What stands out on this face of the target? A tyrosine in one of its strands, which offers a binder both a broad aromatic ring and a polar hydroxyl. The target is a PqqD family protein from a Gammaproteobacteria bacterium, and the binder is a minibinder of 72 residues. Every structure and every outcome here is computed, not measured, so any predicted effect on binding could be wrong.

Target sequence: MADYDLAMTVTRHIALSPKAICQEVHGEMVILDMESEQYFSLNEVGSKLWRLLESDSNLSLAIIGLLDQYEVEGNQLRRDVELLVAELISAGLVSESHVAN

Starting binder sequence: SPFFKMYRGPLRRALESDDDVDEEALREFLEEIMKDLGIEISEEAMDKFVKKLADYKRKRKNGEDESPFSSN

A model of the two together, with the target as the first chain:
Amino acid sequence: MADYDLAMTVTRHIALSPKAICQEVHGEMVILDMESEQYFSLNEVGSKLWRLLESDSNLSLAIIGLLDQYEVEGNQLRRDVELLVAELISAGLVSESHVAN
Amino acid sequence: SPFFKMYRGPLRRALESDDDVDEEALREFLEEIMKDLGIEISEEAMDKFVKKLADYKRKRKNGEDESPFSSN
Repeated sequence: MADYDLAMTVTRHIALSPKAICQEVHGEMVILDMESEQYFSLNEVGSKLWRLLESDSNLSLAIIGLLDQYEVEGNQLRRDVELLVAELISAGLVSESHVAN
Repeated sequence: SPFFKMYRGPLRRALESDDDVDEEALREFLEEIMKDLGIEISEEAMDKFVKKLADYKRKRKNGEDESPFSSN
């Protein structure tokens, strides 16, 4: 149990694709993916998540940053962020890695 | 998710050309994307976006064209 608890204390990192070309427009984000030949938009909340991950790829810190800025129920935000991250991974815009603490 | 939308559009032709970088063509391309997204973009933000795209194309072209045996 102690080893399991220590191993489950991993830091999830979300790395942004280096082939994504992004521009913030009025708090939203427009993303061009040169590899998949698609474009995307993130609304204000999604754009903030993207910028937080750009600054520090630690997903837990990014979620904390969003919770500090938005008056939203925490479990709902975490579920929405997980859905967003899954969509970004599926689109090839980000990748996830884990770092043992 | 309520935070993310994916679009499919005419990204391929304007950006995949091996021709010299044409910033005016890139601007027209980006204007079409902004219209699709329903996003009003300032001239300043558009200039930044055009430069990012132009820099990407120049970097890709220069990397490929610097081969001593360019047969492509």

Where does that tyrosine sit, and what surrounds it? It is the target's Tyr39, beside Phe40 and Ser41. In the starting model, the binder's Tyr7, Ile33 and Leu37 pack against it, and binder Asp36 hydrogen-bonds to it. To one side, the binder's second helix lies over target Ile21, Gln23, Val30 and Leu32, with Phe49, Lys52, Leu53 and Tyr56. To the other, binder Phe3 and Phe4 reach target helix residues such as Val45, Asp80 and Leu84.

## L11D, in the loop after the first strand

Binder Leu11 packs on target Leu32, Glu37 and Gln38. Does replacing it with aspartate, the L11D edit, make this a weaker binder of the target?

Not weaker, just equivalent, according to the prediction. Asp11 has no steady contact with the target, and small contacts shift elsewhere in the binder. An acidic side chain near Glu37 gains no charge attraction, yet the leucine's contacts also seem to be worth little here. The starting design remains the best design so far.

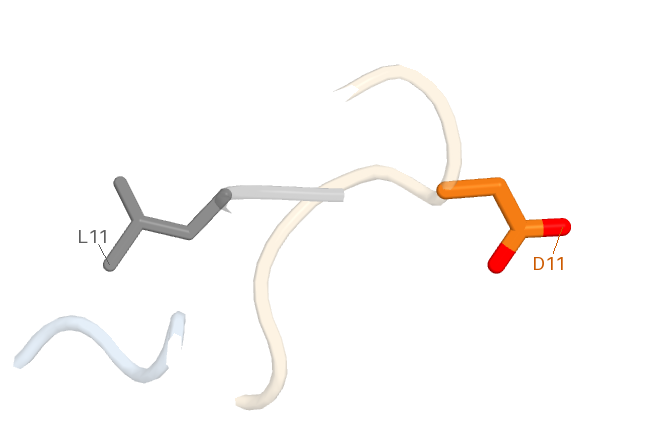
Close-up of L11D, with the old side chain gray and the new one orange, the old binder laid onto the new pose; no target residue is close enough to be drawn in blue. Here and below, any dashes link polar atoms that lie close in one sampled model; the text counts only contacts that most of the models share.

## I41M, in the loop before the second helix

Binder Ile41 packs on target Val25. Is predicted binding lower or higher after I41M, which swaps one hydrophobic side chain for a longer, more flexible one?

Lower. Met41 still packs on Val25, and binder Arg12 even picks up a contact with target Glu37. The contacts therefore don't explain the loss; the change in side-chain shape may matter, but that is only a guess. The edit is dropped.

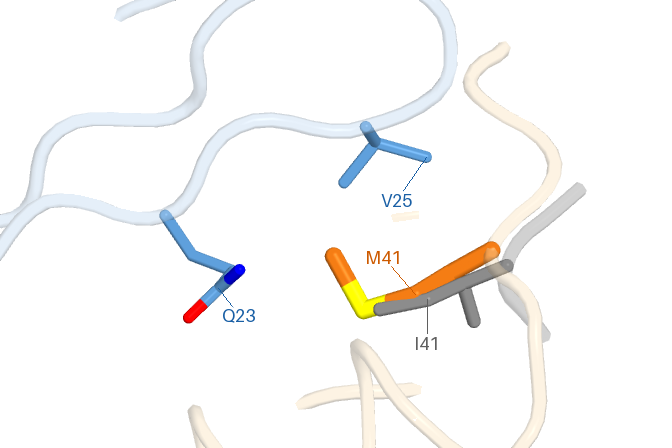
Close-up of I41M, with target residues Gln23 and Val25.

## L37Q, near the end of the first helix

Binder Leu37 packs on target Val30, Tyr39 and Ser41. Rate L37Q: is it predicted to help, hurt or do nothing?

It hurts, and by a large margin. Gln37 keeps its contact with Tyr39 but loses Val30 and Ser41. A likely reason is that a polar side chain is a poor replacement for a greasy one beside a valine and an aromatic ring. The best design so far keeps its leucine.

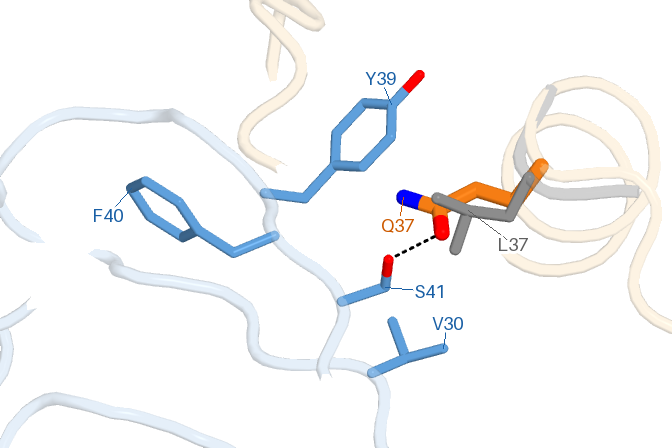
Close-up of L37Q, with target residues Val30, Tyr39, Phe40 and Ser41.

## Y7K, in the first strand

Binder Tyr7 packs on target Tyr39, one aromatic residue against another. Will Y7K, which puts a charged, flexible lysine there, let the binder engage the target more strongly?

Yes, more strongly, the prediction says. The contact with Tyr39 goes, and the backbone of Lys7 now hydrogen-bonds with the backbone of Ser41. Nearby, binder Phe4 gains target Leu66 while Phe3 loses Asp80. The new backbone pairing may contribute, but it doesn't involve the lysine side chain, so the reason for the gain stays uncertain. This mutant becomes the best design so far, and Y7K is carried forward.

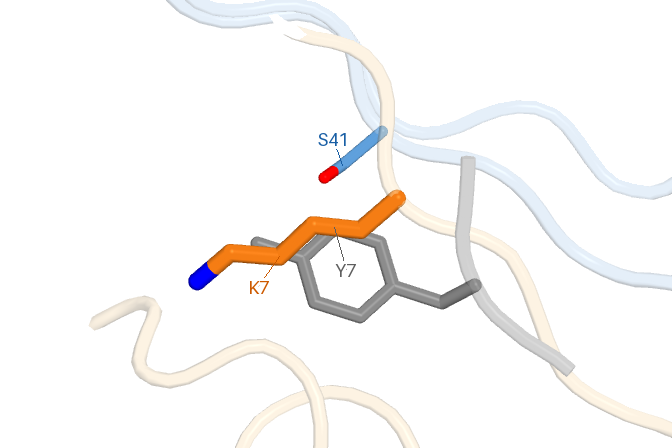
Close-up of Y7K, the old binder laid onto the new pose, with target residue Ser41.

## A45D, at the start of the second helix

Binder Ala45 only grazes target Gln23 and Glu24. Following A45D, how does the mutant compare with the best design so far in its predicted binding?

It binds comparably. Asp45 makes equally light contact with Gln23 and Glu24, and now also with Val25 and His26. Elsewhere, binder Glu16 no longer sits close to the like-charged Glu37 of the target. Contacts this slight probably carry little weight either way. The alanine stays.

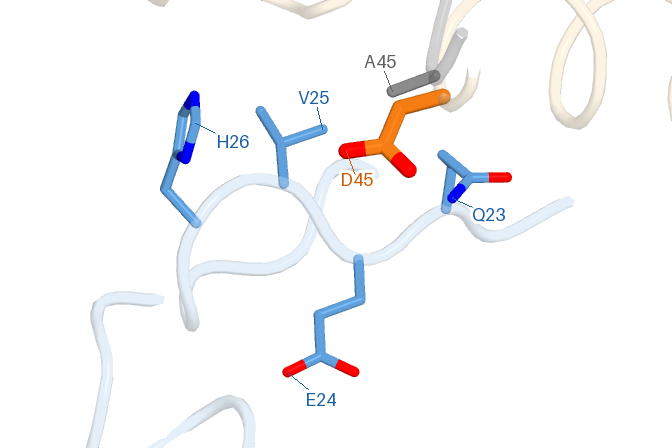
Close-up of A45D, with target residues Gln23, Glu24, Val25 and His26.

## I39F, in the loop after the first helix

Binder Ile39 packs on target Val25. Does I39F, which brings in a large aromatic side chain, make the binder stick better to the target?

No, predicted binding stays roughly where it was. That may surprise, because Phe39 touches Val25, Glu28, Val30 and Ser41. Farther away, binder Phe3 gains Asp80 but loses Tyr70, while Phe4 gains Leu42 and Glu87 but loses Val45 and Gly46. Perhaps the gains and losses offset each other. Contact count alone is a poor guide, and isoleucine is kept.

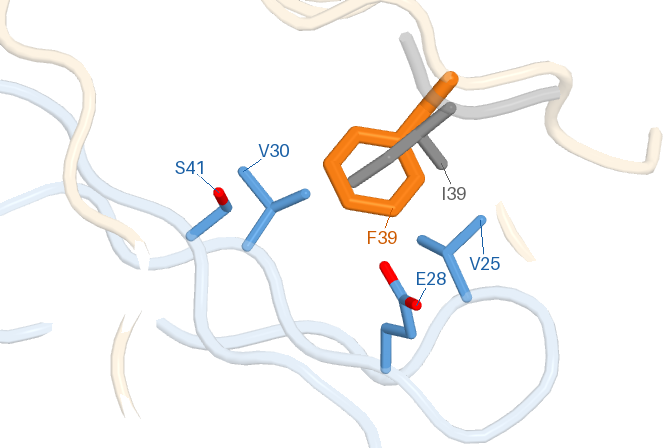
Close-up of I39F, with target residues Val25, Glu28, Val30 and Ser41.

## R8F, in the first strand

Binder Arg8 packs on target Phe40. Does exchanging it for phenylalanine, as R8F, make the mutant a weaker binder?

Yes, a weaker binder, by prediction. Phe8 packs on Gln38 instead of Phe40. The binder's first residues also move: Ser1 gives up its hydrogen bond to Asp80 for contacts with Leu83, Leu84 and Glu87, and Phe3 loses Asn43 and Tyr70. Trading an aromatic neighbor for a polar one is a plausible part of the cost. Arg8 stays.

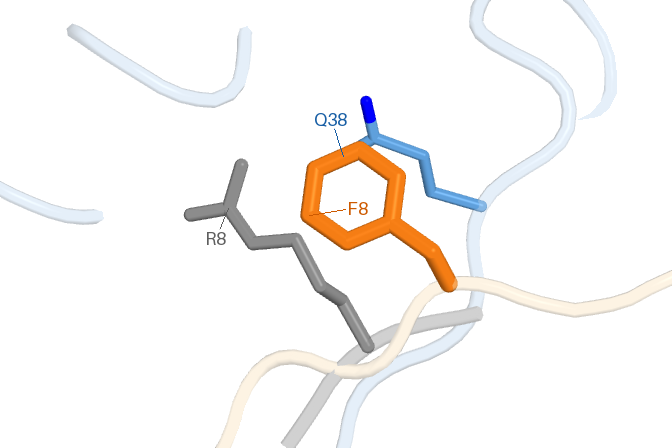
Close-up of R8F, the old binder laid onto the new pose, with target residue Gln38.

## L11R, in the loop after the first strand

In the best design so far, binder Leu11 packs on target Met34, Glu37, Gln38 and Tyr39, and its backbone hydrogen-bonds with that of Glu37. Is predicted binding lower or higher after L11R?

Neither; it is essentially the same. Arg11 packs on Glu37 and forms a salt bridge with it, as opposite charges allow. It gives up the other packing, though, and the backbone bond to Glu37 passes to binder Arg12. The new charge pairing may simply make up for what the leucine gave. The edit isn't carried forward.

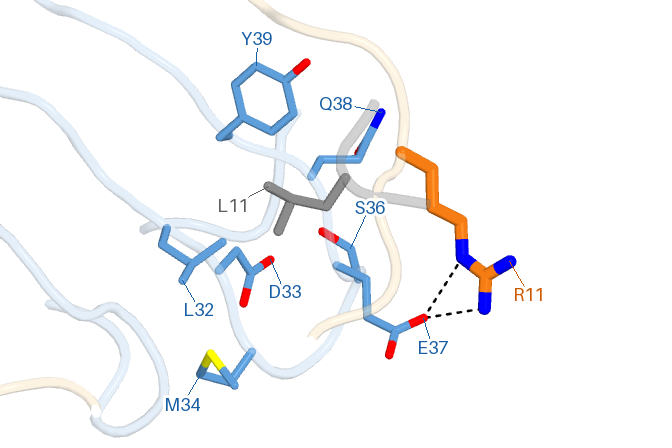
Close-up of L11R, with target residues Leu32, Asp33, Met34, Ser36, Glu37, Gln38 and Tyr39.

## K48L, in the second helix

Binder Lys48 sits at the margin, just reaching target Gln23. Rate K48L, which trades a charge for a hydrophobic side chain: does it help, hurt or do neither?

Neutral, by prediction. Leu48 reaches Gln23 just as lightly as the lysine did. With so little contact before or after, there is probably little for the edit to change. Lysine remains in the best design so far.

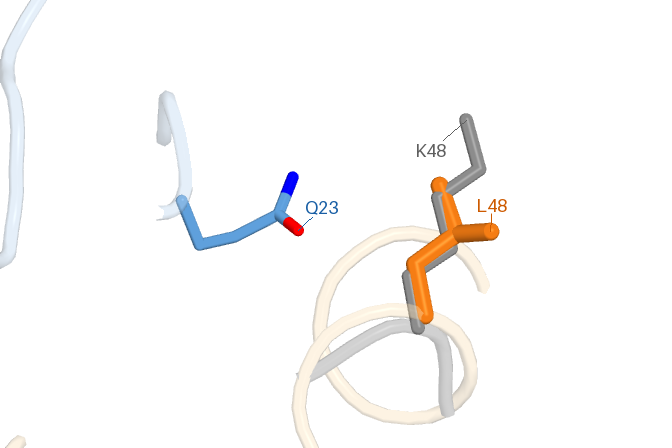
Close-up of K48L, with target residue Gln23.

## R8L, in the first strand

Binder Arg8 is again the residue in question, packed on target Phe40. Will R8L, with a smaller, non-aromatic hydrophobic side chain, let the binder engage the target more strongly?

No, less strongly, the model predicts. Leu8 packs on Gln38 and not on Phe40, and the whole pose shifts. Ser1 and Phe3 of the binder lose the same contacts as in R8F. Both hydrophobic replacements leave Phe40 for a polar neighbor, which may be part of the cost. The arginine is retained.

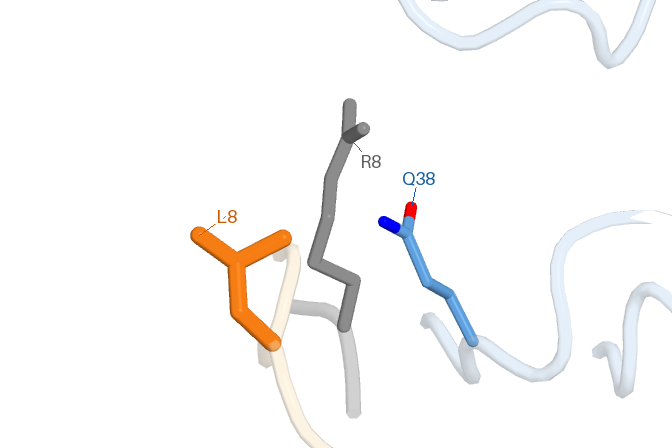
Close-up of R8L, the old binder laid onto the new pose, with target residue Gln38.

## L37N, near the end of the first helix

Binder Leu37 still packs on target Val30, Tyr39 and Ser41. Following L37N, a shorter polar replacement than glutamine, how does the mutant compare with the best design so far?

It is predicted to bind worse. Asn37 keeps only Tyr39, and binder Asp36 loses its contacts with that same tyrosine, including a hydrogen bond. A new hydrogen bond from the backbone of binder Lys5 to Asn43 doesn't make up for this. As with L37Q, the likely problem is a polar group where a hydrophobic one fits. Leu37 stays.

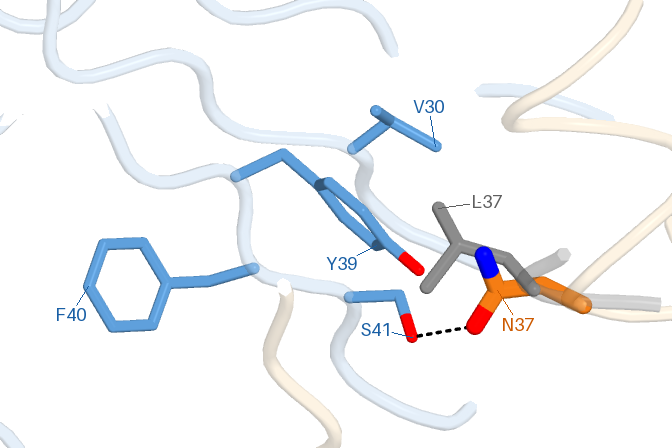
Close-up of L37N, with target residues Val30, Tyr39, Phe40 and Ser41.

## R8Y, in the first strand

Binder Arg8 packs on target Phe40, as before. Does R8Y, which offers an aromatic ring with a hydroxyl, make the binder stick better to the target?

No, predicted binding stays roughly where it was. Tyr8 keeps the contact with Phe40, unlike the phenylalanine and leucine tried here. Binder Met6 gains Leu88, while Leu53 loses Met34. Holding on to Phe40 may be why this edit costs nothing. With no gain, arginine is kept.

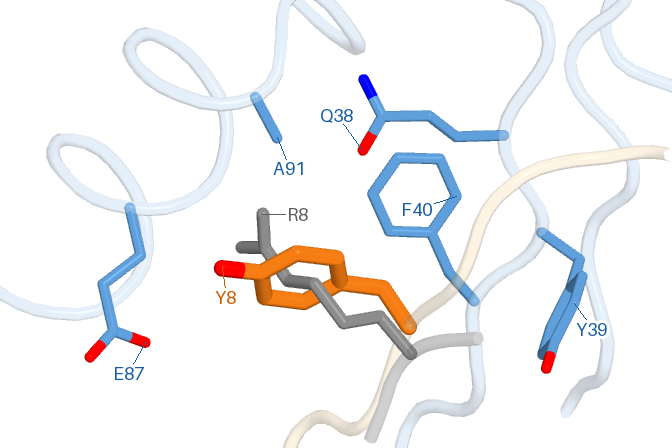
Close-up of R8Y, with target residues Gln38, Tyr39, Phe40, Glu87 and Ala91.

## E40H, in the loop after the first helix

The backbone of binder Glu40 hydrogen-bonds to target His26. Does E40H make this a weaker binder of the target?

Not weaker, just equivalent, as far as the prediction goes. The hydrogen bond disappears, and His40 makes only a light contact with Val25. That bond apparently counts for little in the computed result. Glutamate remains.

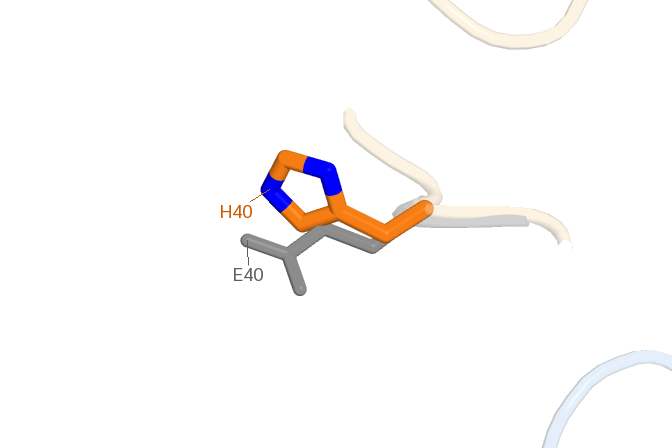
Close-up of E40H; no target residue is close enough to be drawn.

## L11N, in the loop after the first strand

Binder Leu11 packs on target Met34, Glu37, Gln38 and Tyr39 and shares a backbone hydrogen bond with Glu37. Is predicted binding lower or higher after L11N, with its small, uncharged polar side chain?

Neither; it comes out about the same. Asn11 replaces all of those contacts with a hydrogen bond to Gln38, while binder Pro10 and Arg12 now pack on Tyr39. Acidic, basic and neutral polar side chains have now all been tried here with no clear change, so this position looks tolerant. The leucine stays.

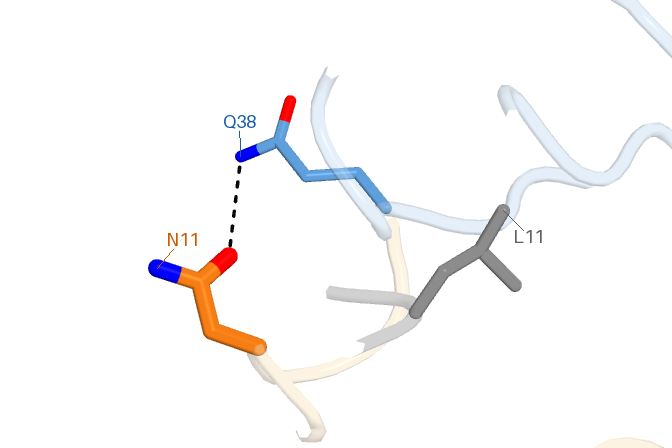
Close-up of L11N, the old binder laid onto the new pose, with target residue Gln38.

## L53R, in the second helix

Binder Leu53 packs on target Leu32 and Met34. Rate L53R, which sets a long, charged side chain among hydrophobic ones: does it help, hurt or do neither?

It hurts, and the predicted loss is large. Arg53 touches Ile21 and Met34 but no longer Leu32. New hydrogen bonds appear elsewhere, from binder Lys5 to Asn43 and from Arg8 to Gln38, without rescuing the mutant. The likely reason is a charge placed against a greasy patch that can't pair with it. The edit is rejected.

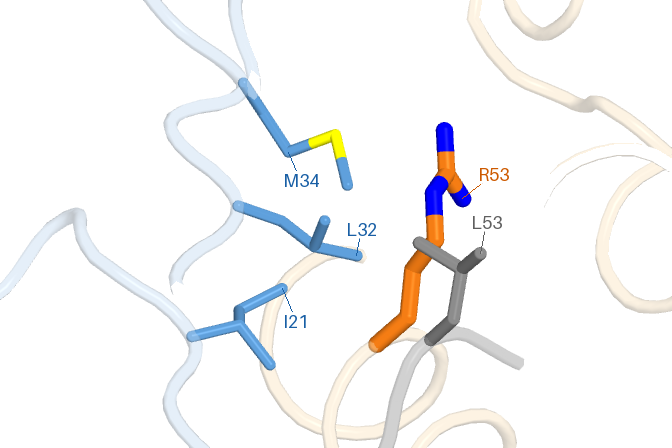
Close-up of L53R, with target residues Ile21, Leu32 and Met34.

## I33L, in the first helix

Binder Ile33 packs on target Tyr39. Will I33L, a swap between hydrophobic side chains of the same size, let the binder engage the target more strongly?

No, about as strongly, by prediction. Leu33 packs on Tyr39 just as the isoleucine does. Around it, Asp36 loses Tyr39 and Phe49 loses Ile21, while Lys5 and Arg8 gain hydrogen bonds to Asn43 and Gln38. Similar size and greasiness probably explain the even result. Ile33 is kept.

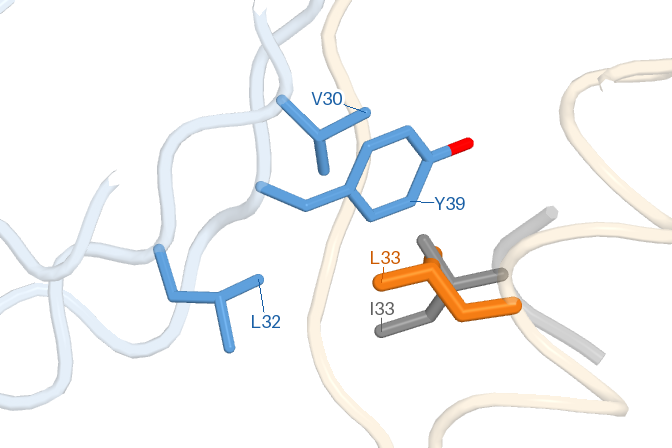
Close-up of I33L, with target residues Val30, Leu32 and Tyr39.

## K52L, in the second helix

Binder Lys52 does two jobs: it packs on target Ile21, and its side chain hydrogen-bonds to Gln23 and to the backbone of Cys22. Following K52L, how does the mutant compare with the best design so far?

It is predicted to bind worse. Leu52 still packs on Ile21, but both hydrogen bonds are gone, and binder Phe49 loses its own contact with Ile21. A leucine side chain can't hydrogen-bond, which likely accounts for at least part of the drop. Lysine stays.

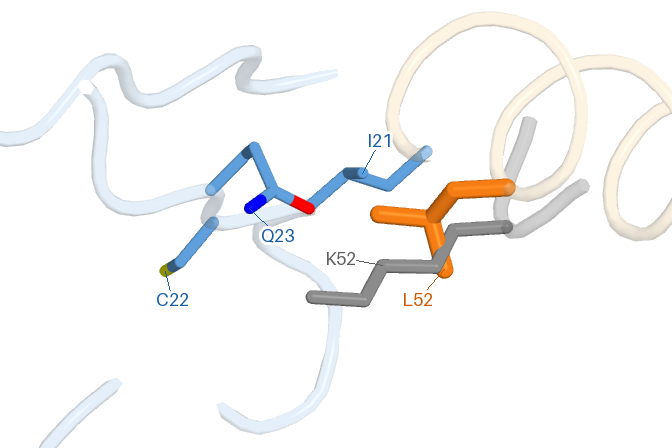
Close-up of K52L, with target residues Ile21, Cys22 and Gln23.

## P2F, in the loop near the start of the chain

Binder Pro2 makes only slight contact with target Asn43. Does P2F, which replaces it with a large aromatic residue, make the binder stick better to the target?

Yes, it is predicted to improve binding. Phe2 itself only brushes Asp80. Nearby, the backbone of binder Phe3 gains a hydrogen bond to Asp80 as Ser1 loses one, and Lys5 and Arg8 gain hydrogen bonds to Asn43 and Gln38. Those last two also appear in mutants that don't improve, so they can't be the whole story, and the cause remains unclear. P2F joins Y7K in the best design so far.

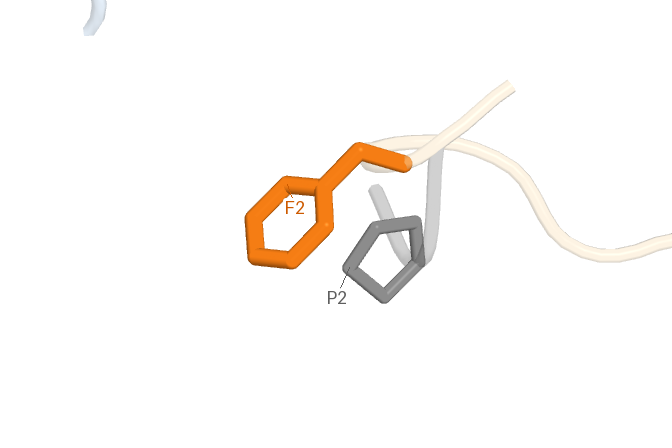
Close-up of P2F; no target residue is close enough to be drawn.

## Which design ends up on top?

The overall best is the starting design with two edits, Y7K and P2F. It is predicted to bind better than the start, in a confidently modelled pose.

Final binder sequence: SFFFKMKRGPLRRALESDDDVDEEALREFLEEIMKDLGIEISEEAMDKFVKKLADYKRKRKNGEDESPFSSN

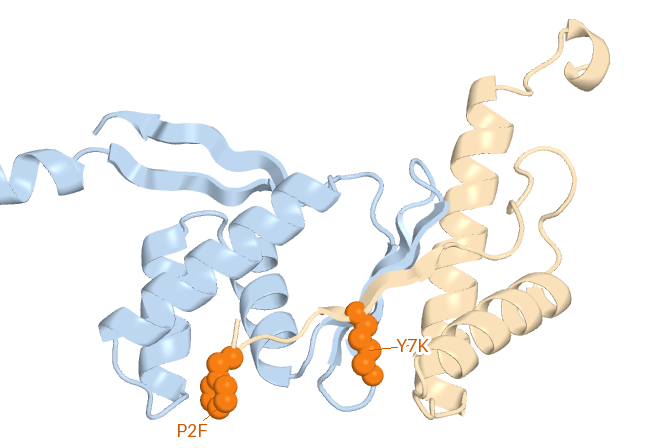
The whole final complex, with the target pale blue, the binder pale orange, and the side chains that differ from the start shown as orange spheres.

## What does this target want from a binder?

Where does the interface most need a hydrophobic side chain? The predictions favor leucine at binder positions 37 and 53. Leu37 covers Val30 and Tyr39, and both polar replacements cost binding, glutamine heavily. Leu53 sits against Leu32, and arginine there is just as damaging. Ile41, beside Val25, is also best left alone, since even methionine is predicted to hurt.

Where is a polar side chain useful? At position 52, the predictions favor lysine, which can hydrogen-bond to Gln23 and the Cys22 backbone while still packing on Ile21. At position 8, they favor arginine or tyrosine, both of which stay on Phe40; phenylalanine and leucine move off it and are predicted to be worse. At position 7, lysine is preferred to tyrosine, though the contacts don't settle why.

Where is there freedom? Position 11 accepts aspartate, arginine or asparagine with little predicted change. The single swaps tried at 33, 39, 40, 45 and 48 are also about neutral, so new contacts there needn't bring a gain. Near the start of the chain, phenylalanine at position 2 is favored, for uncertain reasons. Phe3 and Phe4 fill the pocket around Val45, Leu77 and Leu84 in the final model, but neither was varied, so their importance is inferred from contacts alone.

What, then, should a designer avoid? Above all, the predictions warn against polar or charged side chains facing Val30 and Leu32, and against losing the hydrogen bonds of Lys52.